Nanobody variants against an inovirus-type Gp2 protein

The nanobody covered a helical face and neighbouring loops of its target, an inovirus-type Gp2 protein from Gammaproteobacteria. All structures and binding effects described here were predicted by a model, and none is an experimental result.

Target sequence: MRYLTNSPYLNIDGQIWEVNTGSNQQYKICPKHMKAVINQLNAMCSYHKRVMVLFFNLSMPTYTENNSEISAFIGAVRSMLAREYSMKRFGYGWVREMEKAKQQHYHVALFLDGKQILYPDRILGLLESLWLAAGGSCLQRVEHCYYRIVDNDFQAQQQAIYRLSYQAKERGKGYRAKQAKDYSTSRLKSRHSSSP

Starting nanobody: QVQLQESGGGLVQPGGSLRLSCAASGYTFNVIFMNWVRQAPGEGREWVSGIFWKTGSSYYADSVKGRFTIARDNVKNTLYLLMDSLKSDDTAVYYCARVDYDEDSDDYYEYWGQGTQVTVSS

The two are predicted to dock like this:
Amino acid sequence: MRYLTNSPYLNIDGQIWEVNTGSNQQYKICPKHMKAVINQLNAMCSYHKRVMVLFFNLSMPTYTENNSEISAFIGAVRSMLAREYSMKRFGYGWVREMEKAKQQHYHVALFLDGKQILYPDRILGLLESLWLAAGGSCLQRVEHCYYRIVDNDFQAQQQAIYRLSYQAKERGKGYRAKQAKDYSTSRLKSRHSSSP
Amino acid sequence: QVQLQESGGGLVQPGGSLRLSCAASGYTFNVIFMNWVRQAPGEGREWVSGIFWKTGSSYYADSVKGRFTIARDNVKNTLYLLMDSLKSDDTAVYYCARVDYDEDSDDYYEYWGQGTQVTVSS
């Protein structure tokens, strides 16, 4: 059984974050999921003065029983970032969802070195090409698709984490094989720090 | 453990051809993406080509488009790089990089080979 909360605040390793549980606190959010995603954003901020958080959605043409296509996509993204942006480190988080369309789709956030990338249009086009090549059907661009965090600015981090918390809400995540995750993150370790 | 071994490198004249192979030994999971990366003497690594294993869709660096072909054998899980019209600028160690997916854990893993030398001498 997954622990969920509708509190508009989460304590993650001693830091309180405001999260989007809705205006009537109607959304339940998984703190374990949020901790994993926040740790990856923090890891990126520990290496880079400037971090871009980039959001987009990915769709599959049909149901699949596992997450192999998005895993291949993430692998190809690593190669593309190295080639097109000279970028060797990035973080990510994704959520698999299938409730309403009976087709799987993913909500994705990338955490990128903001010195190497300023605006999302070119990278979103490259990401779409890779997703189609992986067997996906489309990349959907979302409103307010990126956030910039400079020098670990707390207000900017809070805005990005509030947006990220929408991905961690409980919803139609049950249509998958038993062992398939409904979310995943990168596994970067923070610079010069141990896990709290 | 998983070991990747490239083969098929060697010495060739400009305009010549080579076929590189990359094979895995040891216990492996399902391959989902593979690519070739090369490193010339005194240079950084340069991505050459990649292929999505399920779809067969492939991508190439501009420097090799039209001359190199990436291919896979789904049965043997073997990656190939067919190199035609070779130039001296193609002289490098060629590395295979592989991404595997484990359905049981829903995790992926990256592996690199030891490299094979390609030398194009005029």
């Amino acid at each position: 059984m997954r622990y969920l909360t509708n509190s508009p605040y989460l304590n993650i390793d001693g830091q309180i974050w405001e999260v989007n549980t809705g205006s009537n606190q109607q959304y339940k959010i998984c703190p374990k999921h949020m901790k994993a995603v926040i740790n990856q954003l923090n890891a990126m901020c520990s290496y880079h003065k400037r971090v871009m958080v980039l959001f987009f959605n990915l769709s599959m043409p049909t149901y699949t029983e596992n997450n192999s296509e998005i895993s291949a996509f993430i692998g190809a993204v690593r190669s593309m970032l190295a080639r097109e942006y000279s970028m060797k480190r990035f973080g990510y988080g994704w959520v698999r969802e299938m409730e309403k369309a009976k087709q799987q789709h993913y909500h994705v956030a990338l955490f990128l070195d903001g010195k190497q990338i300023l605006y999302p249009d070119r990278i979103l086009g490259l990401l779409e090409s890779l997703w189609l090549a992986a067997g996906g059907s489309c990349l959907q661009r979302v409103e307010h698709c990126y956030y910039r965090i400079v020098d670990n600015d707390f207000q900017a981090q809070q805005q990005a984490i509030y947006r990220l918390s929408y991905q961690a809400k409980e919803r139609g995540k049950g249509y998958r094989a038993k062992q398939a995750k409904d979310y995943s993150t990168s596994r970067l370790k923070s610079r010069h720090s141990s896990s709290p | 453990q998983v070991q990747l071994q490239e083969s098929g490198g060697g010495l060739v004249q400009p305009g010549g051809s080579l076929r590189l192979s990359c094979a895995a030994s040891g216990y492996t999971f399902n391959v989902i993406f593979m690519n070739w990366v090369r490193q010339a003497p005194g240079e950084g690594r340069e991505w050459v080509s990649g292929i999505f294993w399920k779809t067969g869709s492939s991508y190439y660096a501009d420097s090799v488009k039209g001359r190199f072909t990436i291919a896979r054998d789904n049965v043997k899980n073997t990656l190939y790089l067919l190199m035609d019209s070779l130039k001296s600028d193609d002289t490098a160690v060629y590395y295979c990089a592989r991404v595997d997916y484990d359905e049981d854990s829903d995790d992926y893993y990256e592996y690199w080979g030891q490299g094979t030398q390609v030398t194009v001498s005029s």

Numbering runs sequentially along each chain, without an antibody scheme. The binder's CDR1 and CDR2 loops lay over target Ala72, Ala76, Leu130 and Ala133, while CDR3 reached target Asn66, Ser71, Lys181 and Arg187. Each mutant was compared with its parent, the best design up to that point.

Mutant 1. Asn35Asp with Tyr101Trp was predicted to bind far worse. Framework Asp35 gained a hydrogen bond to target Ser79. In CDR3, Tyr101 had touched target Asn66, Asn67, Ser68 and Ser71, whereas the bulkier tryptophan kept only Ser71. Neither change could be blamed alone.

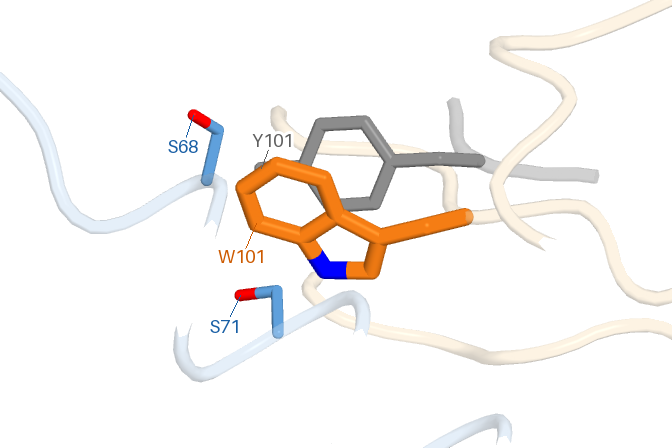
Tyr101Trp near target Ser68 and Ser71, with the old side chain gray, the new one orange and target residues blue. Only one of the repeated predictions is pictured each time, with dashes for its possible hydrogen bonds; the description keeps to bonds found in a majority of the models.

Mutant 2. Ile32Arg with Glu103Asn gave a much poorer predicted binder. CDR1 Ile32 had rested on target Ser71 and Ala72, and CDR3 Glu103 had hydrogen-bonded to target Asn66. The model could not place the mutant reliably, so its contacts were unknown.

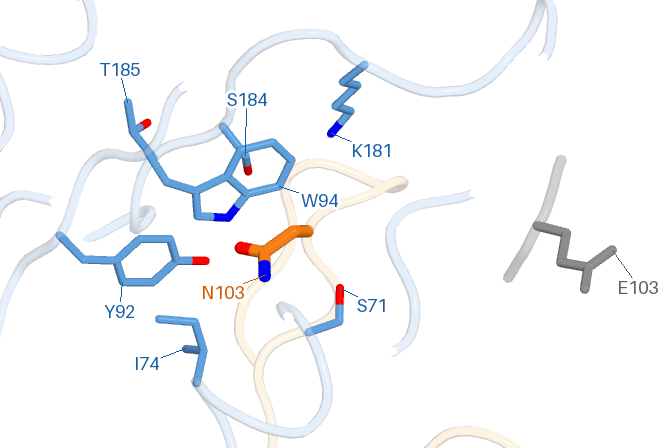
Glu103Asn on the parent's pose, with target Ser71, Tyr92 and Lys181.

Mutant 3. Glu103Ser with Asp107Tyr was far less likely to bind, by the model. CDR3 Asp107 had formed salt bridges with target Lys181 and Arg187. No dependable pose emerged, but removing two acids plausibly left the loop less suited to this basic patch.

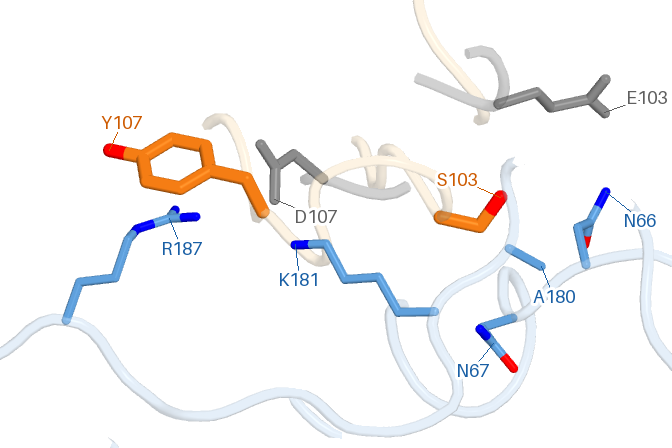
Asp107Tyr and Glu103Ser on the parent's pose, with target Asn66, Lys181 and Arg187.

Mutant 4. Tyr101Phe was predicted to destabilize the complex greatly. The ring stayed on target Ser71 but lost Asn66, Ser68 and Asn67, including a hydrogen bond to the Asn67 backbone. Binder Asp106 also let go of target Asn67, suggesting that the hydroxyl supported this parent's particular CDR3 arrangement.

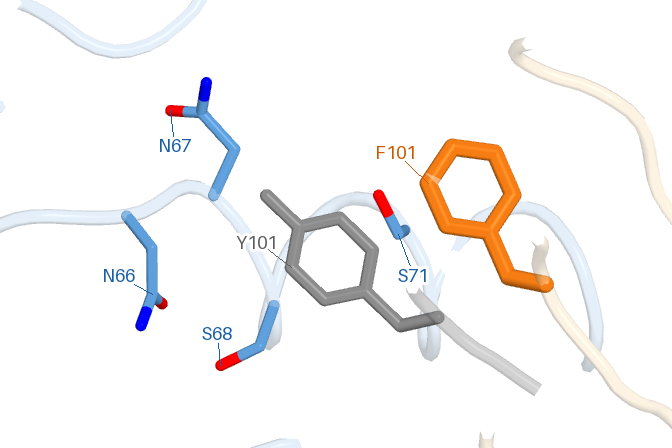
Tyr101Phe beside target Asn66, Asn67, Ser68 and Ser71.

Mutant 5. Glu103Trp with Glu110Asp, both in CDR3, was expected to be a much weaker binder. Binder Asp110 preserved the salt bridge to target Arg78. The tryptophan lay against target Asn67 and Ser68, giving up glutamate's hydrogen bond to Asn66. Its bulk may have disturbed binder Tyr101, which lost its bond to the target backbone.

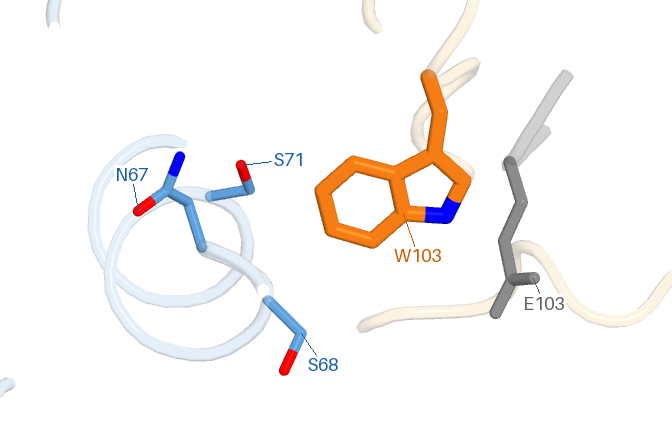
Glu103Trp with target Asn67, Ser68 and Ser71.

Mutant 6. Ser57Gly was predicted to bind better and replaced the starting design as parent. This CDR2 position largely gave up contact with target Ala133. Binder Tyr108 gained contact with target Gly75 and a hydrogen bond to the Ser71 backbone, while binder Tyr101 lost its bond to target Asn67. Glycine's small size or flexibility may have let the binder settle differently.

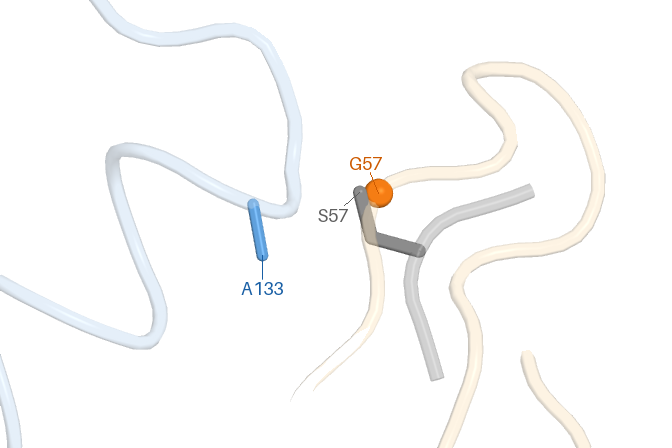
Ser57Gly next to target Ala133.

Mutant 7. Phe52Ile with Thr55Met made binding much less likely, by the model. In CDR2, Phe52 had covered target Ala72, Ala76, Leu130, Ala133 and Ala134, and Thr55 had hydrogen-bonded to the target's Ala133 backbone. The new pose was uncertain, but losing either the broad ring or the hydroxyl could have mattered.

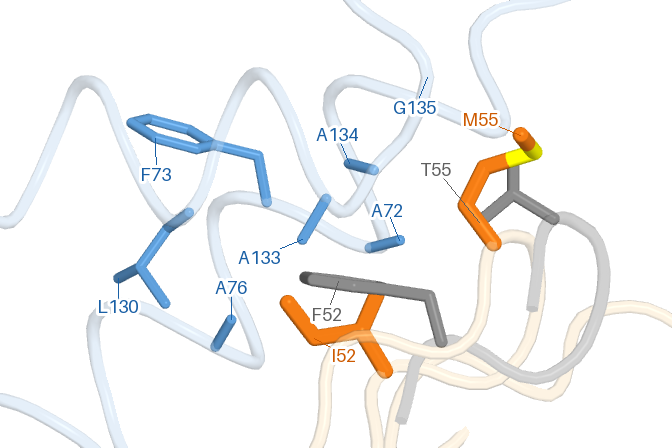
Phe52Ile and Thr55Met with target Ala72, Ala76, Leu130 and Ala133.

Mutant 8. Thr55Tyr with Gly57Phe was a far poorer predicted binder. Both positions had sat near target Ala133, where two added aromatic rings may not have fitted. No trustworthy pose was available to confirm this.

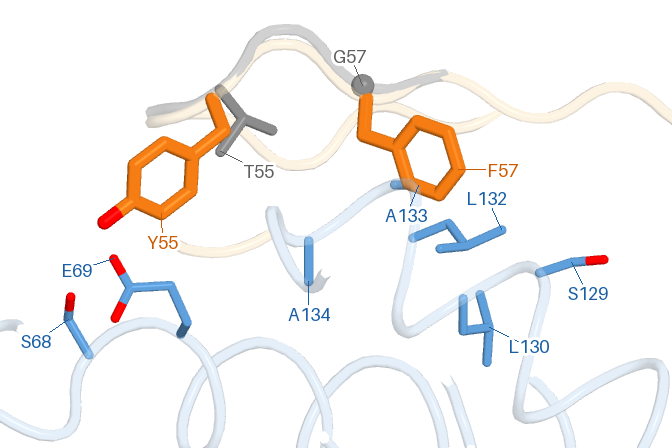
Thr55Tyr and Gly57Phe on the parent's pose, with target Leu130, Ala133 and Ala134.

Mutant 9. Phe52Thr was predicted to bind worse. The binder adopted a different pose, with its Thr52 against target Ile16. A small polar side chain probably could not replace the ring on the nonpolar, alanine-rich patch.

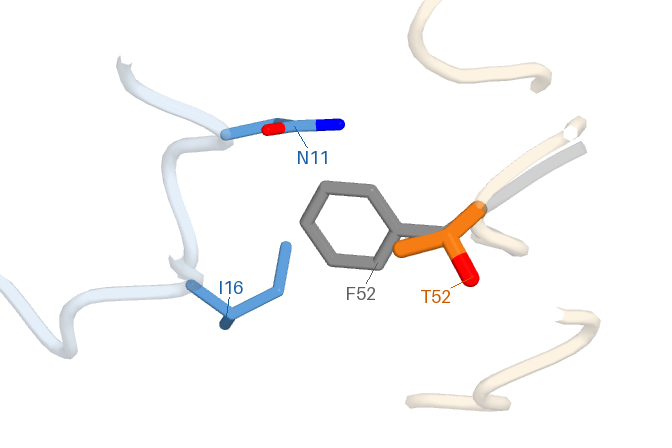
Phe52Thr in the mutant's pose, with target Asn11 and Ile16.

Mutant 10. Thr55Ser with Ser105Thr was predicted to stabilize the complex, and both changes were carried forward. Binder Ser55 retained the hydrogen bond to the target's Ala133 backbone, and the CDR3 backbone at Thr105 still bonded to target Arg187. These unchanged contacts did not explain the gain.

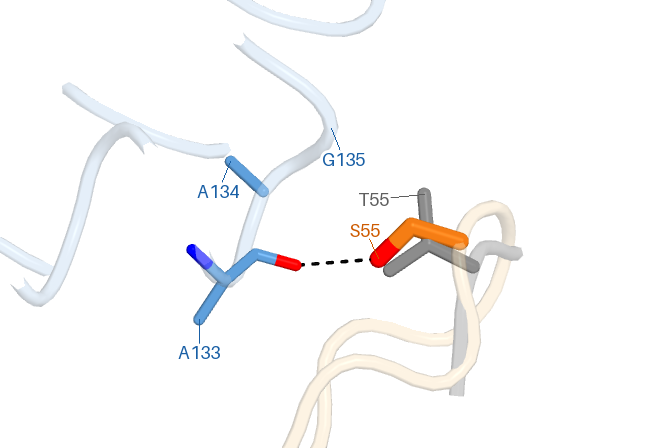
Thr55Ser beside target Ala133, Ala134 and Gly135.

Mutant 11. Ile32Val with Thr105Ser left predicted binding about the same, so the parent stayed. Binder Val32 still touched target Ala72, while binder Ser105 only grazed target Arg187. Neither larger side chain seemed essential.

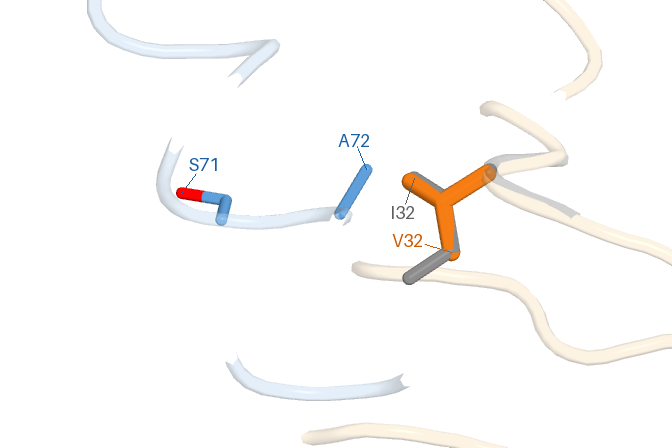
Ile32Val beside target Ser71 and Ala72.

Mutant 12. Tyr108Ala was expected to be a weaker binder. The CDR3 tyrosine had lain across target Ser71 and Gly75 and bonded to the Ser71 backbone, whereas alanine hardly reached Ser71. The pose shifted and binder Phe52 lost target Leu130, suggesting that the tyrosine helped seat the wider interface.

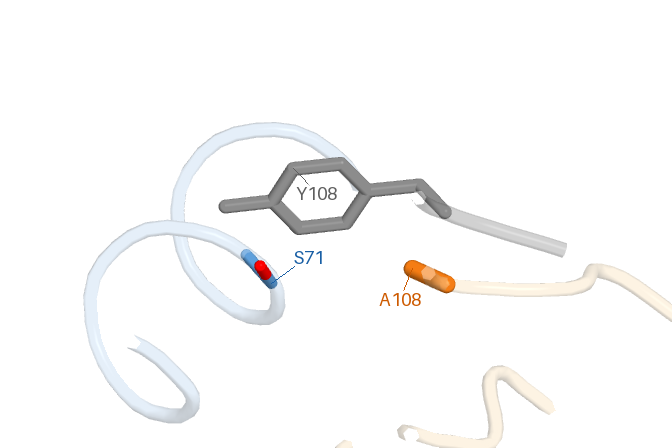
Tyr108Ala with target Ser71.

Mutant 13. Lys54Gly was predicted to destabilize the complex. The CDR2 lysine had made a salt bridge with target Glu69 and a hydrogen bond with target Ser68, while glycine held no lasting contact. The binder shifted and CDR3 lost bonds to target Arg187, so the charge pair probably helped orient it.

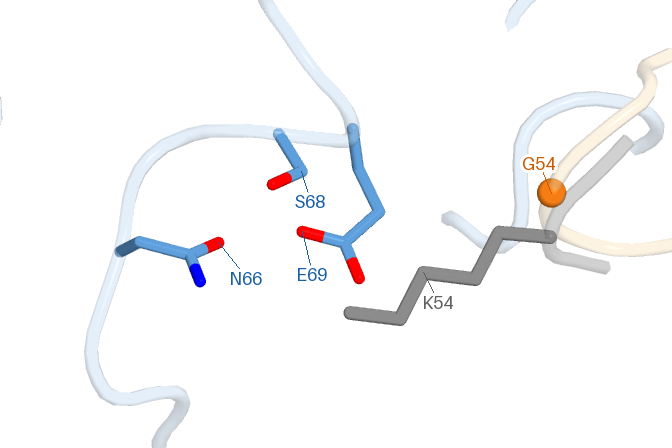
Lys54Gly with target Asn66, Ser68 and Glu69.

Mutant 14. Phe52Ala with Tyr108His was predicted to bind far worse. The pair removed the ring over the target's alanine patch and put a smaller, more polar one at the position facing target Ser71. The model found no convincing pose, consistent with weakening two anchors at once.

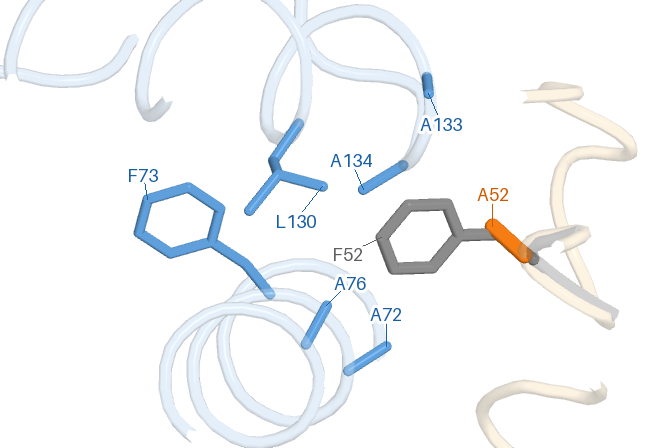
Phe52Ala on the parent's pose, with target Ala72, Ala76, Leu130 and Ala134.

Mutant 15. Ile32Ala with Asp106Glu was a better predicted binder and became the parent. Binder Ala32 still touched target Ala72. The longer Glu106 in CDR3 kept its backbone bond to target Arg187 and added a salt bridge with target Lys181, while binder Phe52 gained target Phe73. Either change could have been responsible.

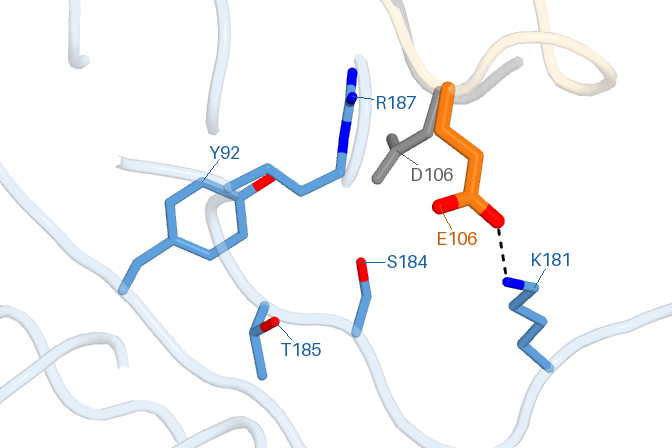
Asp106Glu with target Lys181, Ser184 and Arg187.

Mutant 16. Tyr101Phe with Glu106Asp was expected to bind about as well as the parent, which was kept. Binder Asp106 held the same contacts with target Lys181 and Arg187, so the bridge did not require glutamate. Binder Tyr101 now touched only target Ser71, as did phenylalanine. Unlike in mutant 4, it had no hydrogen bond to the target to lose, which may explain the tolerance.

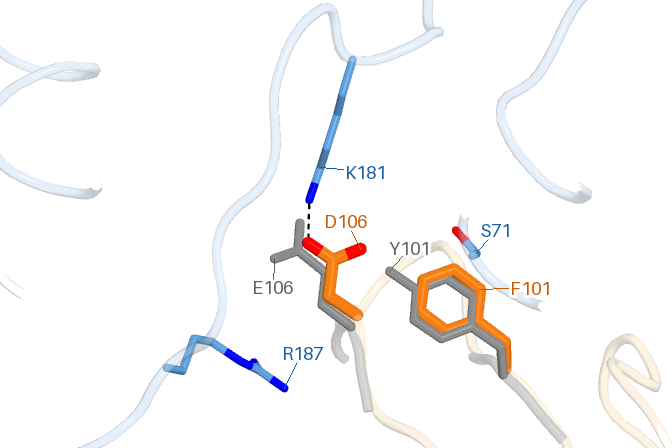
Glu106Asp and Tyr101Phe with target Ser71, Lys181 and Arg187.

The best design was mutant 15, which carried Ile32Ala, Thr55Ser, Ser57Gly, Ser105Thr and Asp106Glu. It was predicted to bind far better than the start, with a confidently modelled interface.

Final nanobody: QVQLQESGGGLVQPGGSLRLSCAASGYTFNVAFMNWVRQAPGEGREWVSGIFWKSGGSYYADSVKGRFTIARDNVKNTLYLLMDSLKSDDTAVYYCARVDYDEDTEDYYEYWGQGTQVTVSS

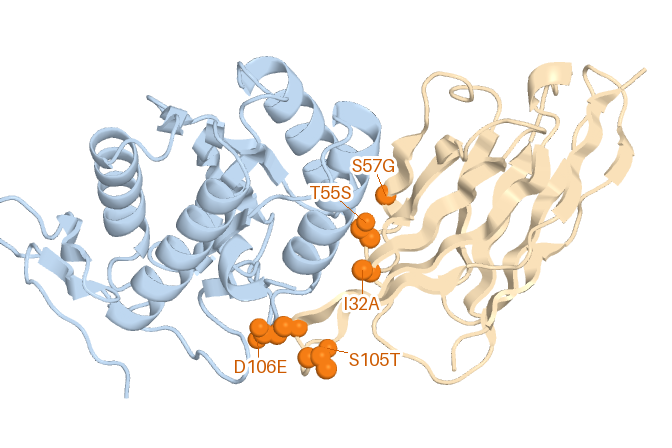
The final complex, with the target pale blue, the binder pale orange and side chains that differ from the start as orange spheres.

The predictions favored a binder with two aromatic anchors, Phe52 on the nonpolar patch around target Ala76 and Leu130, and Tyr108 across target Ser71 and Gly75. They also favored complementary charges: binder Lys54 opposite target Glu69 and, on less direct evidence, acids at binder positions 106 and 107 facing target Lys181 and Arg187. Small residues suited binder positions 32, 55 and 57, although only Gly57 was tested alone, and tyrosine was the safest choice at 101. The changes to avoid were shrinking either anchor or removing Lys54 and, judging only from paired changes, replacing binder Glu103 or crowding target Ala133 with bulky side chains at binder positions 55 and 57.